Q: An aspartate on one of the target's helices lies within reach of three side chains from a nanobody's CDR1 loop. What are the two proteins?

The target, an Mrr domain-containing type IV restriction endonuclease from Chloroflexota: MPSTRELCQLARQAGYEVIGEQQIRTNRWLLTLRDAEHAELLVLVQARRLVVAADVQDLAELVQLRRASRGILLVYGGTFSPAAQRTLAELPGAPLQLCGALPPAAPPAPDERIKVVAPHPIG

The starting nanobody: QVQLQESGGGLVQAGGSLRLSCAASGRTSIILTMGWFRQAPGKEREFVAAIDWIRGTTNYADSVKGRFTISRDNAKNTVYLQMNSLKPEDTAVYYCAASVNKDPYAEYHYWGQGTQVTVSS

The predicted pose of the binder on its target:
């Protein structure tokens, strides 16, 4: 079972600024992060073996209510159920991702005809 | 979605007591704070009290401190407002509200329909 501090460290290592963190349950956290483009996003962390459709719906509602740019449902030590994946597919306009690890805060810059050549952001 | 249903309002003499209840239903797993607001005729809606769902920390408006007590029953997804030593100035529609933020002074996202409390002289 991860700690809140460990989760915040993982987010910083992926390149995000941690704006807020709230432990909701023993195995559930809501992180408010800022990415490299200064957009605010929510990460709902579920530390359990199987993440279900209700978790996707919770994240979708949180993103709307908090007016975040996007949301990530992060499973820690488990997998996503087929119902969770189907629920996401039924929300095609929602800015949501299901992840097993946080993606980097910024993708590598494109070759700008040689202004920036870094392959990945430094987290 | 979250639905909030208030109950317990009514008519009471000054100096009396009432207990309001607010039952939450639906997708309550995202709620971190519940509170009570009130709106008297011709006035803006004002904060009365709030309770943190996880830790039970309470906050009160100065006008009700010592007379009103907010509490919760997490098993029933219900919050209560015990109102003692009621005054005519407490006459208002009382609204239950819920927030996905733990800060009791942040935006509240779900609202009940309201219950009338009338305190007569």
């Amino acid at each position: 079972m991860p700690s809140t501090r460990e989760l915040c460290q993982l987010a910083r290592q992926a390149g995000y600024e941690v704006i807020g963190e709230q432990q909701i349950r023993t195995n559930r956290w809501l992180l408010t992060l800022r990415d490299a483009e200064h957009a605010e996003l929510l990460v709902l962390v579920q530390a359990r073996r199987l993440v279900v459709a209700a978790d996707v719906q919770d994240l979708a509602e949180l993103v709307q209510l908090r007016r975040a740019s996007r949301g990530i449902l992060l499973v820690y030590g488990g997998t996503f159920s087929p119902a969770a994946q189907r629920t996401l597919a039924e929300l095609p306009g929602a800015p949501l991702q299901l992840c097993g690890a946080l993606p980097p805060a910024a993708p590598p810059a494109p070759d700008e005809r040689i202004k920036v050549v870094a392959p990945h952001p430094i987290g | 979605q979250v639905q909030l249903q208030e109950s317990g309002g009514g008519l009471v003499q000054a100096g009396g007591s009432l207990r309001l209840s607010c039952a939450a239903s639906g997708r309550t797993s995202i709620i971190l704070t519940m509170g009570w607001f009130r709106q008297a005729p011709g006035k803006e809606r004002e904060f009365v009290a709030a309770i943190d769902w996880i830790r039970g920390t309470t906050n009160y408006a100065d006008s009700v401190k010592g007379r009103f007590t907010i509490s919760r029953d997490n098993a029933k997804n219900t919050v209560y407002l015990q109102m003692n030593s009621l005054k005519p100035e407490d006459t208002a529609v009382y609204y239950c509200a819920a927030s996905v933020n733990k800060d009791p002074y942040a935006e509240y996202h779900y609202w009940g329909q309201g219950t009338q409390v009338t305190v007569s002289s």

A: That aspartate is D58, with numbering sequential along each chain. It belongs to a helical face that includes the target's E61, L62, L65 and R66, beside a strand carrying E21 to R25. All structures and binding changes here are computed, not measured.

Q: The first trial changes the nanobody by S29A/I30Y/N101H. S29 hydrogen-bonds to the target's D58, I30 rests against D58, E61 and L62, and N101 hydrogen-bonds to R66. What happens?

A: Predicted affinity is far lower, with no reliable binding geometry. Alanine cannot make the serine's bond, but no single change can be blamed.

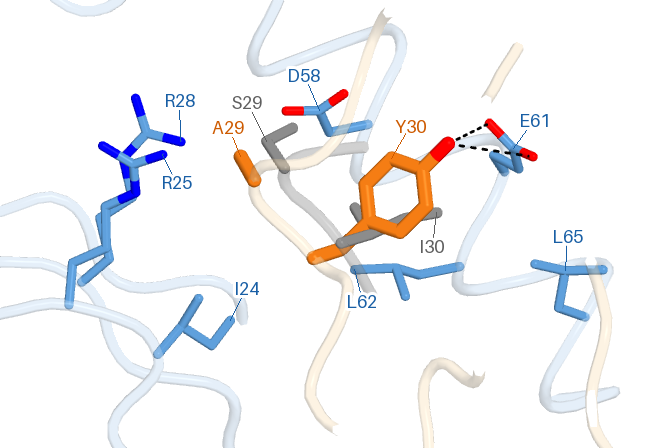
S29A and I30Y near the target's D58, E61 and L62, with old side chains gray, new ones orange and target residues blue. In every panel, a dashed line is a polar contact in that particular model; the discussion ignores those that don't recur across predictions.

Q: And I30M/L32S/H109L? Besides I30's helix contacts, L32 touches the target's Q22 and I24, and H109 its L65.

A: These are predicted to destabilize the complex greatly, leaving its arrangement uncertain. Serine may be too small to cover the strand, though it is not tested alone.

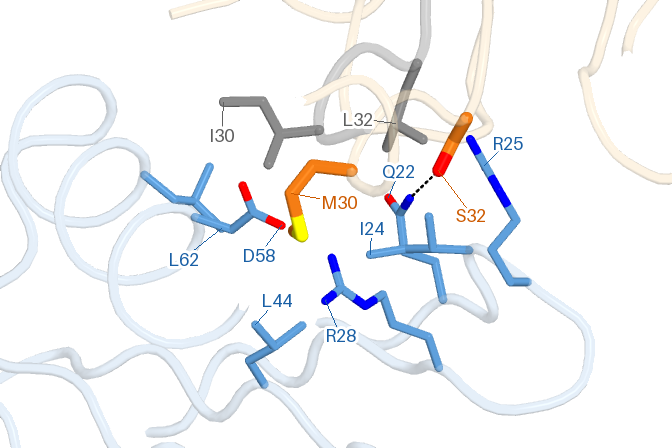
I30M and L32S near the target's Q22, I24, D58 and L62.

Q: What about R27K/S29I/K102F? R27 hydrogen-bonds to the target's A54 backbone and Q57 and, like S29, engages D58, while K102 lies against Q22.

A: Predicted affinity falls sharply, and no dependable model emerges. Disturbing both polar partners of D58 together could be the cause.

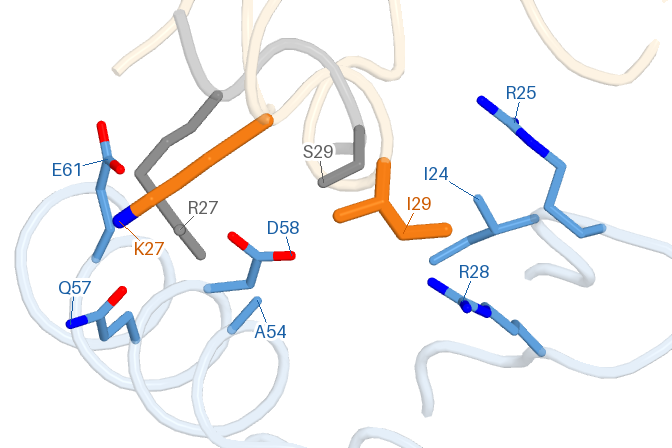
R27K and S29I near the target's A54, Q57 and D58.

Q: In CDR2, I54 only grazes the target's I24. What does I54L do?

A: Predicted affinity is essentially unchanged, so the starting design stays. Leucine reaches the target's Q23 and R25, and CDR1 gains backbone hydrogen bonds to R25 and R28, while R27 loses its bond to A54. The extra contacts bring no evident benefit.

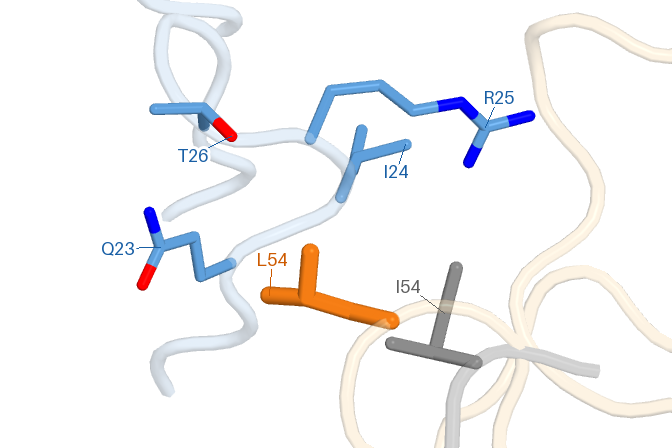
I54L beside the target's Q23, I24 and R25.

Q: In CDR3, E107 forms a salt bridge with the target's R67. How does E107W fare?

A: It is predicted to destabilize the complex severely, with no trustworthy placement. The charge pair is gone, but tryptophan's bulk could be the real problem.

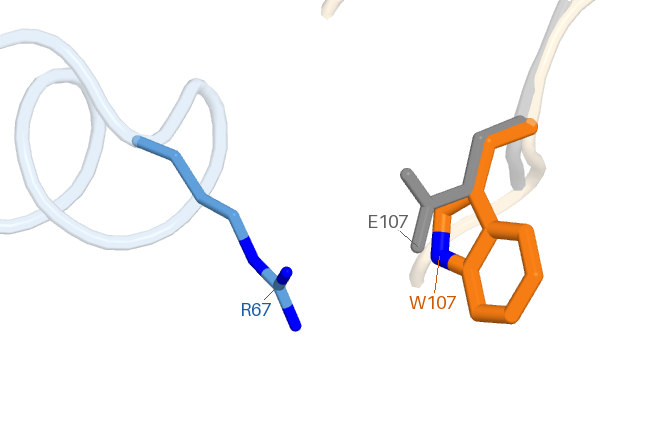
E107W with the target's R67.

Q: Next is I30F/L32M/Y110W. I30 and L32 touch helix and strand respectively, and Y110 hydrogen-bonds to the target's E61 and leans on L65.

A: Predicted affinity is much lower, and the binding mode is unresolved. Tryptophan lacks tyrosine's hydroxyl, which may matter to E61, but the changes cannot be separated.

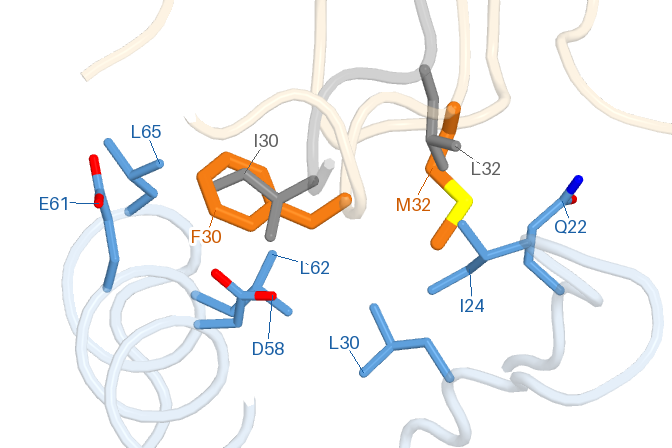
I30F and L32M near the target's I24, E61 and L62.

Q: What of R27I/I30T/L32K, replacing the salt bridge to the target's D58 and the side chains against its L62 and I24?

A: A large destabilization is predicted, without a credible structure. Losing a charge pair while making two nonpolar contacts polar is a plausible reason.

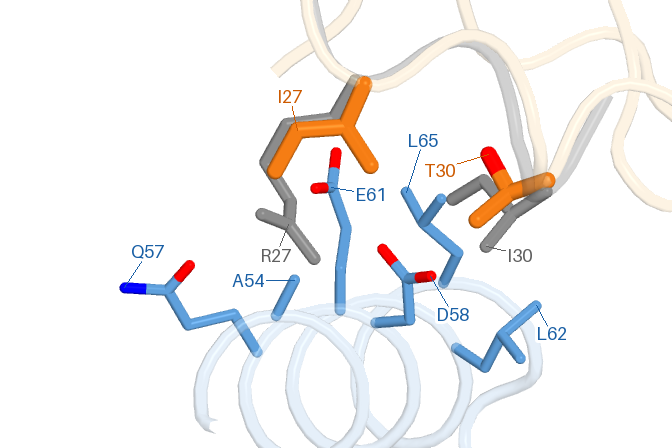
R27I and I30T, laid onto the earlier design's pose, near the target's Q57, D58 and L62.

Q: And L32F/N101F? L32 meets the target's Q22 and I24, and N101 both touches and hydrogen-bonds to R66.

A: The pair is predicted to stabilize the complex and becomes the best design so far. F32 adds contact with the target's Q23, and F101 lies against R66 without the hydrogen bond. The rings may cover more surface, though neither earns the credit alone. The nanobody's T28 and S29 also gain bonds to R25 and R28 as R27 loses its bond to A54, but a similar shift did nothing for I54L.

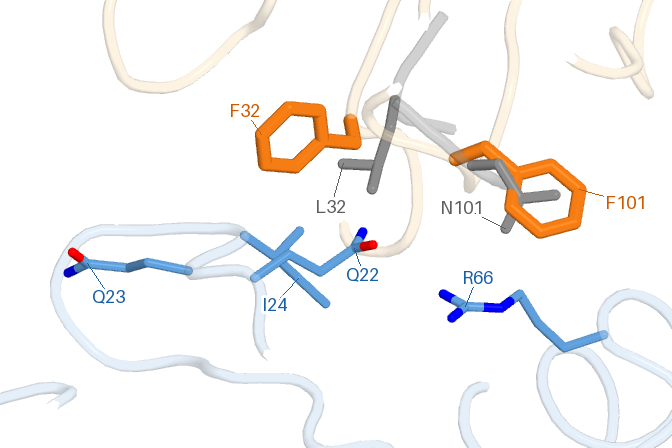
L32F and N101F with the target's Q22, Q23, I24 and R66.

Q: On that new background, what does I30M do alone, where isoleucine touches the target's D58, E61 and L62?

A: Predicted affinity is lower. Methionine keeps those neighbours, but the nanobody's Y110 loses contact with L65. The flexible chain may fit less snugly and unsettle the nearby packing.

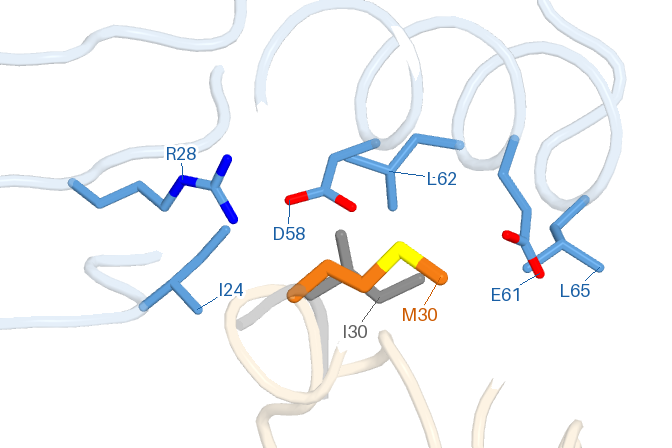
I30M among the target's D58, E61, L62 and L65.

Q: Then R27W/H109Y? R27 now forms salt bridges with the target's D58 and E61, and H109 still touches L65.

A: Predicted affinity drops steeply, and the nanobody cannot be placed reliably. Every replacement of R27 has fared badly, suggesting that arginine suits this acidic patch, although other changes always accompany it.

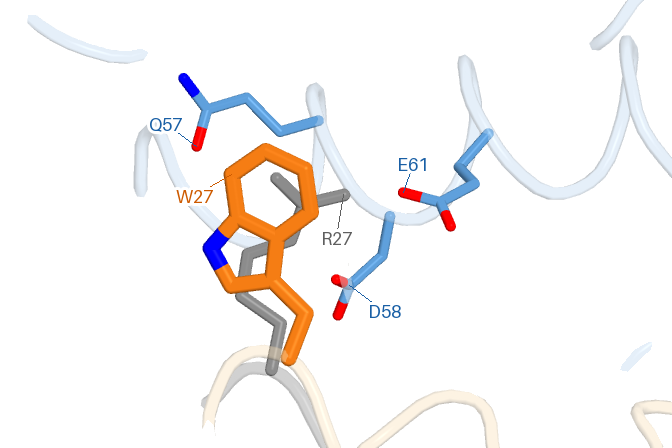
R27W near the target's Q57, D58 and E61.

Q: How about I30G/V100L? I30 sits on the helix, and V100 contacts the target's L62, L65 and R66, with a backbone hydrogen bond to Q22.

A: They are predicted to destabilize the complex heavily, with no convincing arrangement. Glycine may leave a hollow, or leucine may crowd the valine's niche.

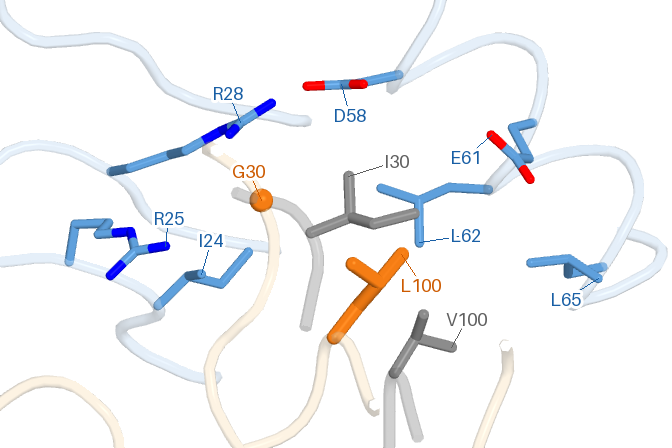
I30G and V100L near the target's D58, L62 and L65.

Q: In the best design so far, I54 touches the target's R25 and T26. What does I54V give?

A: Predicted affinity goes down. Valine touches I24 instead, and the shorter chain probably covers the strand less well. A new backbone bond from the nanobody's V100 to R66 does not compensate.

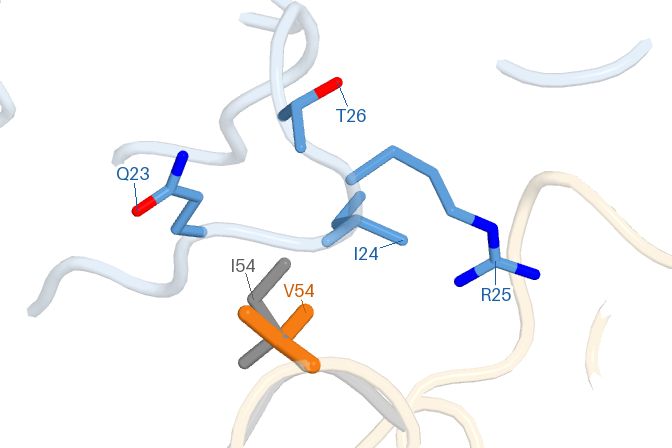
I54V beside the target's I24, R25 and T26.

Q: F101 rests against the target's R66. What happens with F101E?

A: It is predicted to stabilize the complex and is carried forward. Glutamate keeps the contact and adds a salt bridge to R66. As this is a lone change, the charge pairing is the likely reason.

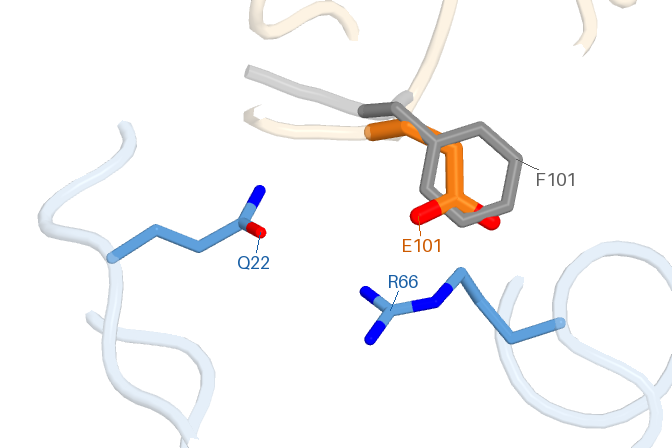
F101E with the target's R66 and Q22.

Q: What about I30Y/F32L/E107V? I30 keeps its helix contacts, F32 touches the target's Q22 and Q23, and E107 pairs with R67.

A: Predicted affinity is far lower, with the geometry in doubt. Giving up the ring at 32 or putting a nonpolar residue at 107 could contribute, but neither is isolated.

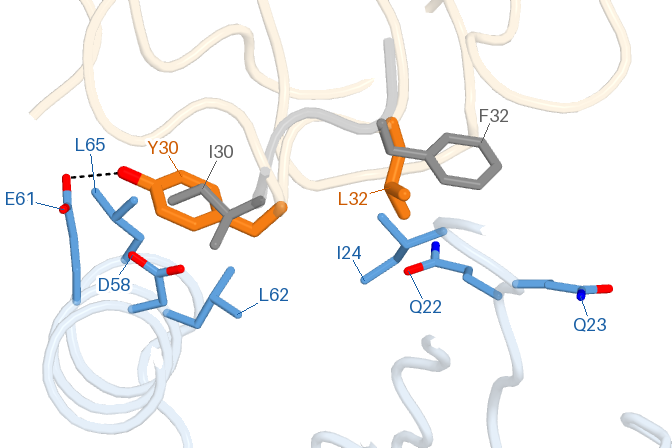
I30Y and F32L near the target's Q22, Q23, D58 and L62.

Q: And I30Y/I54L/E107Q? I30 and E107 have those same partners, and I54 now touches the target's Q23 and R25.

A: Predicted affinity is higher, making this the best design so far. Y30 and L54 keep their predecessors' neighbours, and Q107 makes no lasting target contact, so the contacts do not explain the gain. Evidently tyrosine can fit at 30, and the R67 salt bridge is dispensable here.

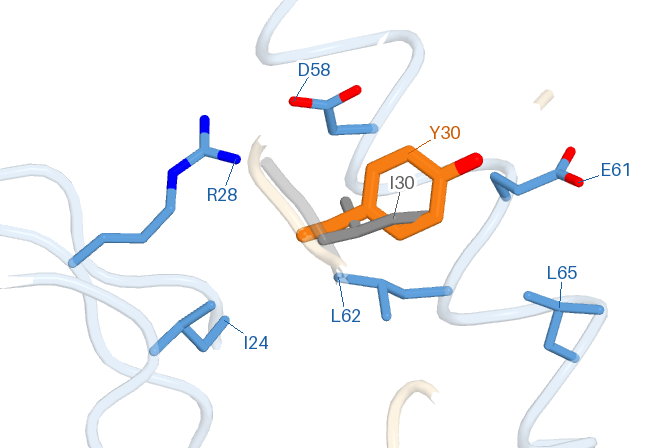
I30Y among the target's D58, E61 and L62.

Q: Which design is best overall?

A: That one, carrying I30Y/L32F/I54L/N101E/E107Q. Its predicted affinity is far higher than at the start, and its interface is modelled with confidence.

Its sequence: QVQLQESGGGLVQAGGSLRLSCAASGRTSYIFTMGWFRQAPGKEREFVAAIDWLRGTTNYADSVKGRFTISRDNAKNTVYLQMNSLKPEDTAVYYCAASVEKDPYAQYHYWGQGTQVTVSS

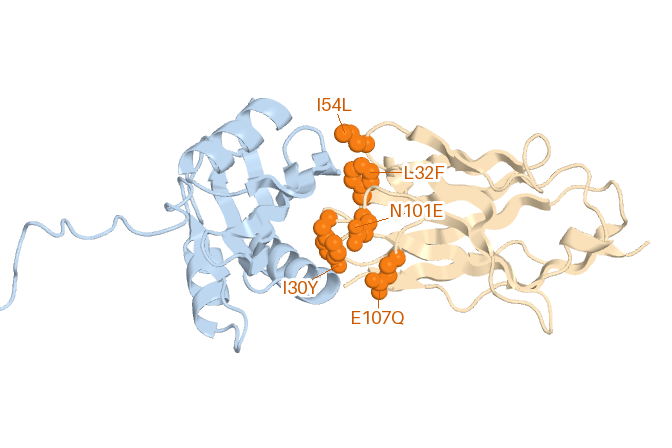
The final complex, target pale blue and nanobody pale orange, with side chains that differ from the start as orange spheres.

Q: What does this target want from a binder?

A: The predictions favor complementary charges and close packing across helix and strand. The clearest case is glutamate at binder position 101, facing the target's R66. The best design also pairs R27 with the target's D55 and D58 and K102 with its E21, while S29 and Y110 hydrogen-bond to D58 and E61.

On the helix, the predictions favor tyrosine or isoleucine at binder position 30, with V100, H109 and Y110 retained around the target's L65. Along the strand they favor phenylalanine at 32 and leucine or isoleucine at 54, with the CDR1 backbone bonding to the target's R25.

Individually, they disfavor methionine at 30, valine at 54 and tryptophan at 107. Replacing the binder's R27 or S29 also looks risky, though that evidence comes only from combined changes.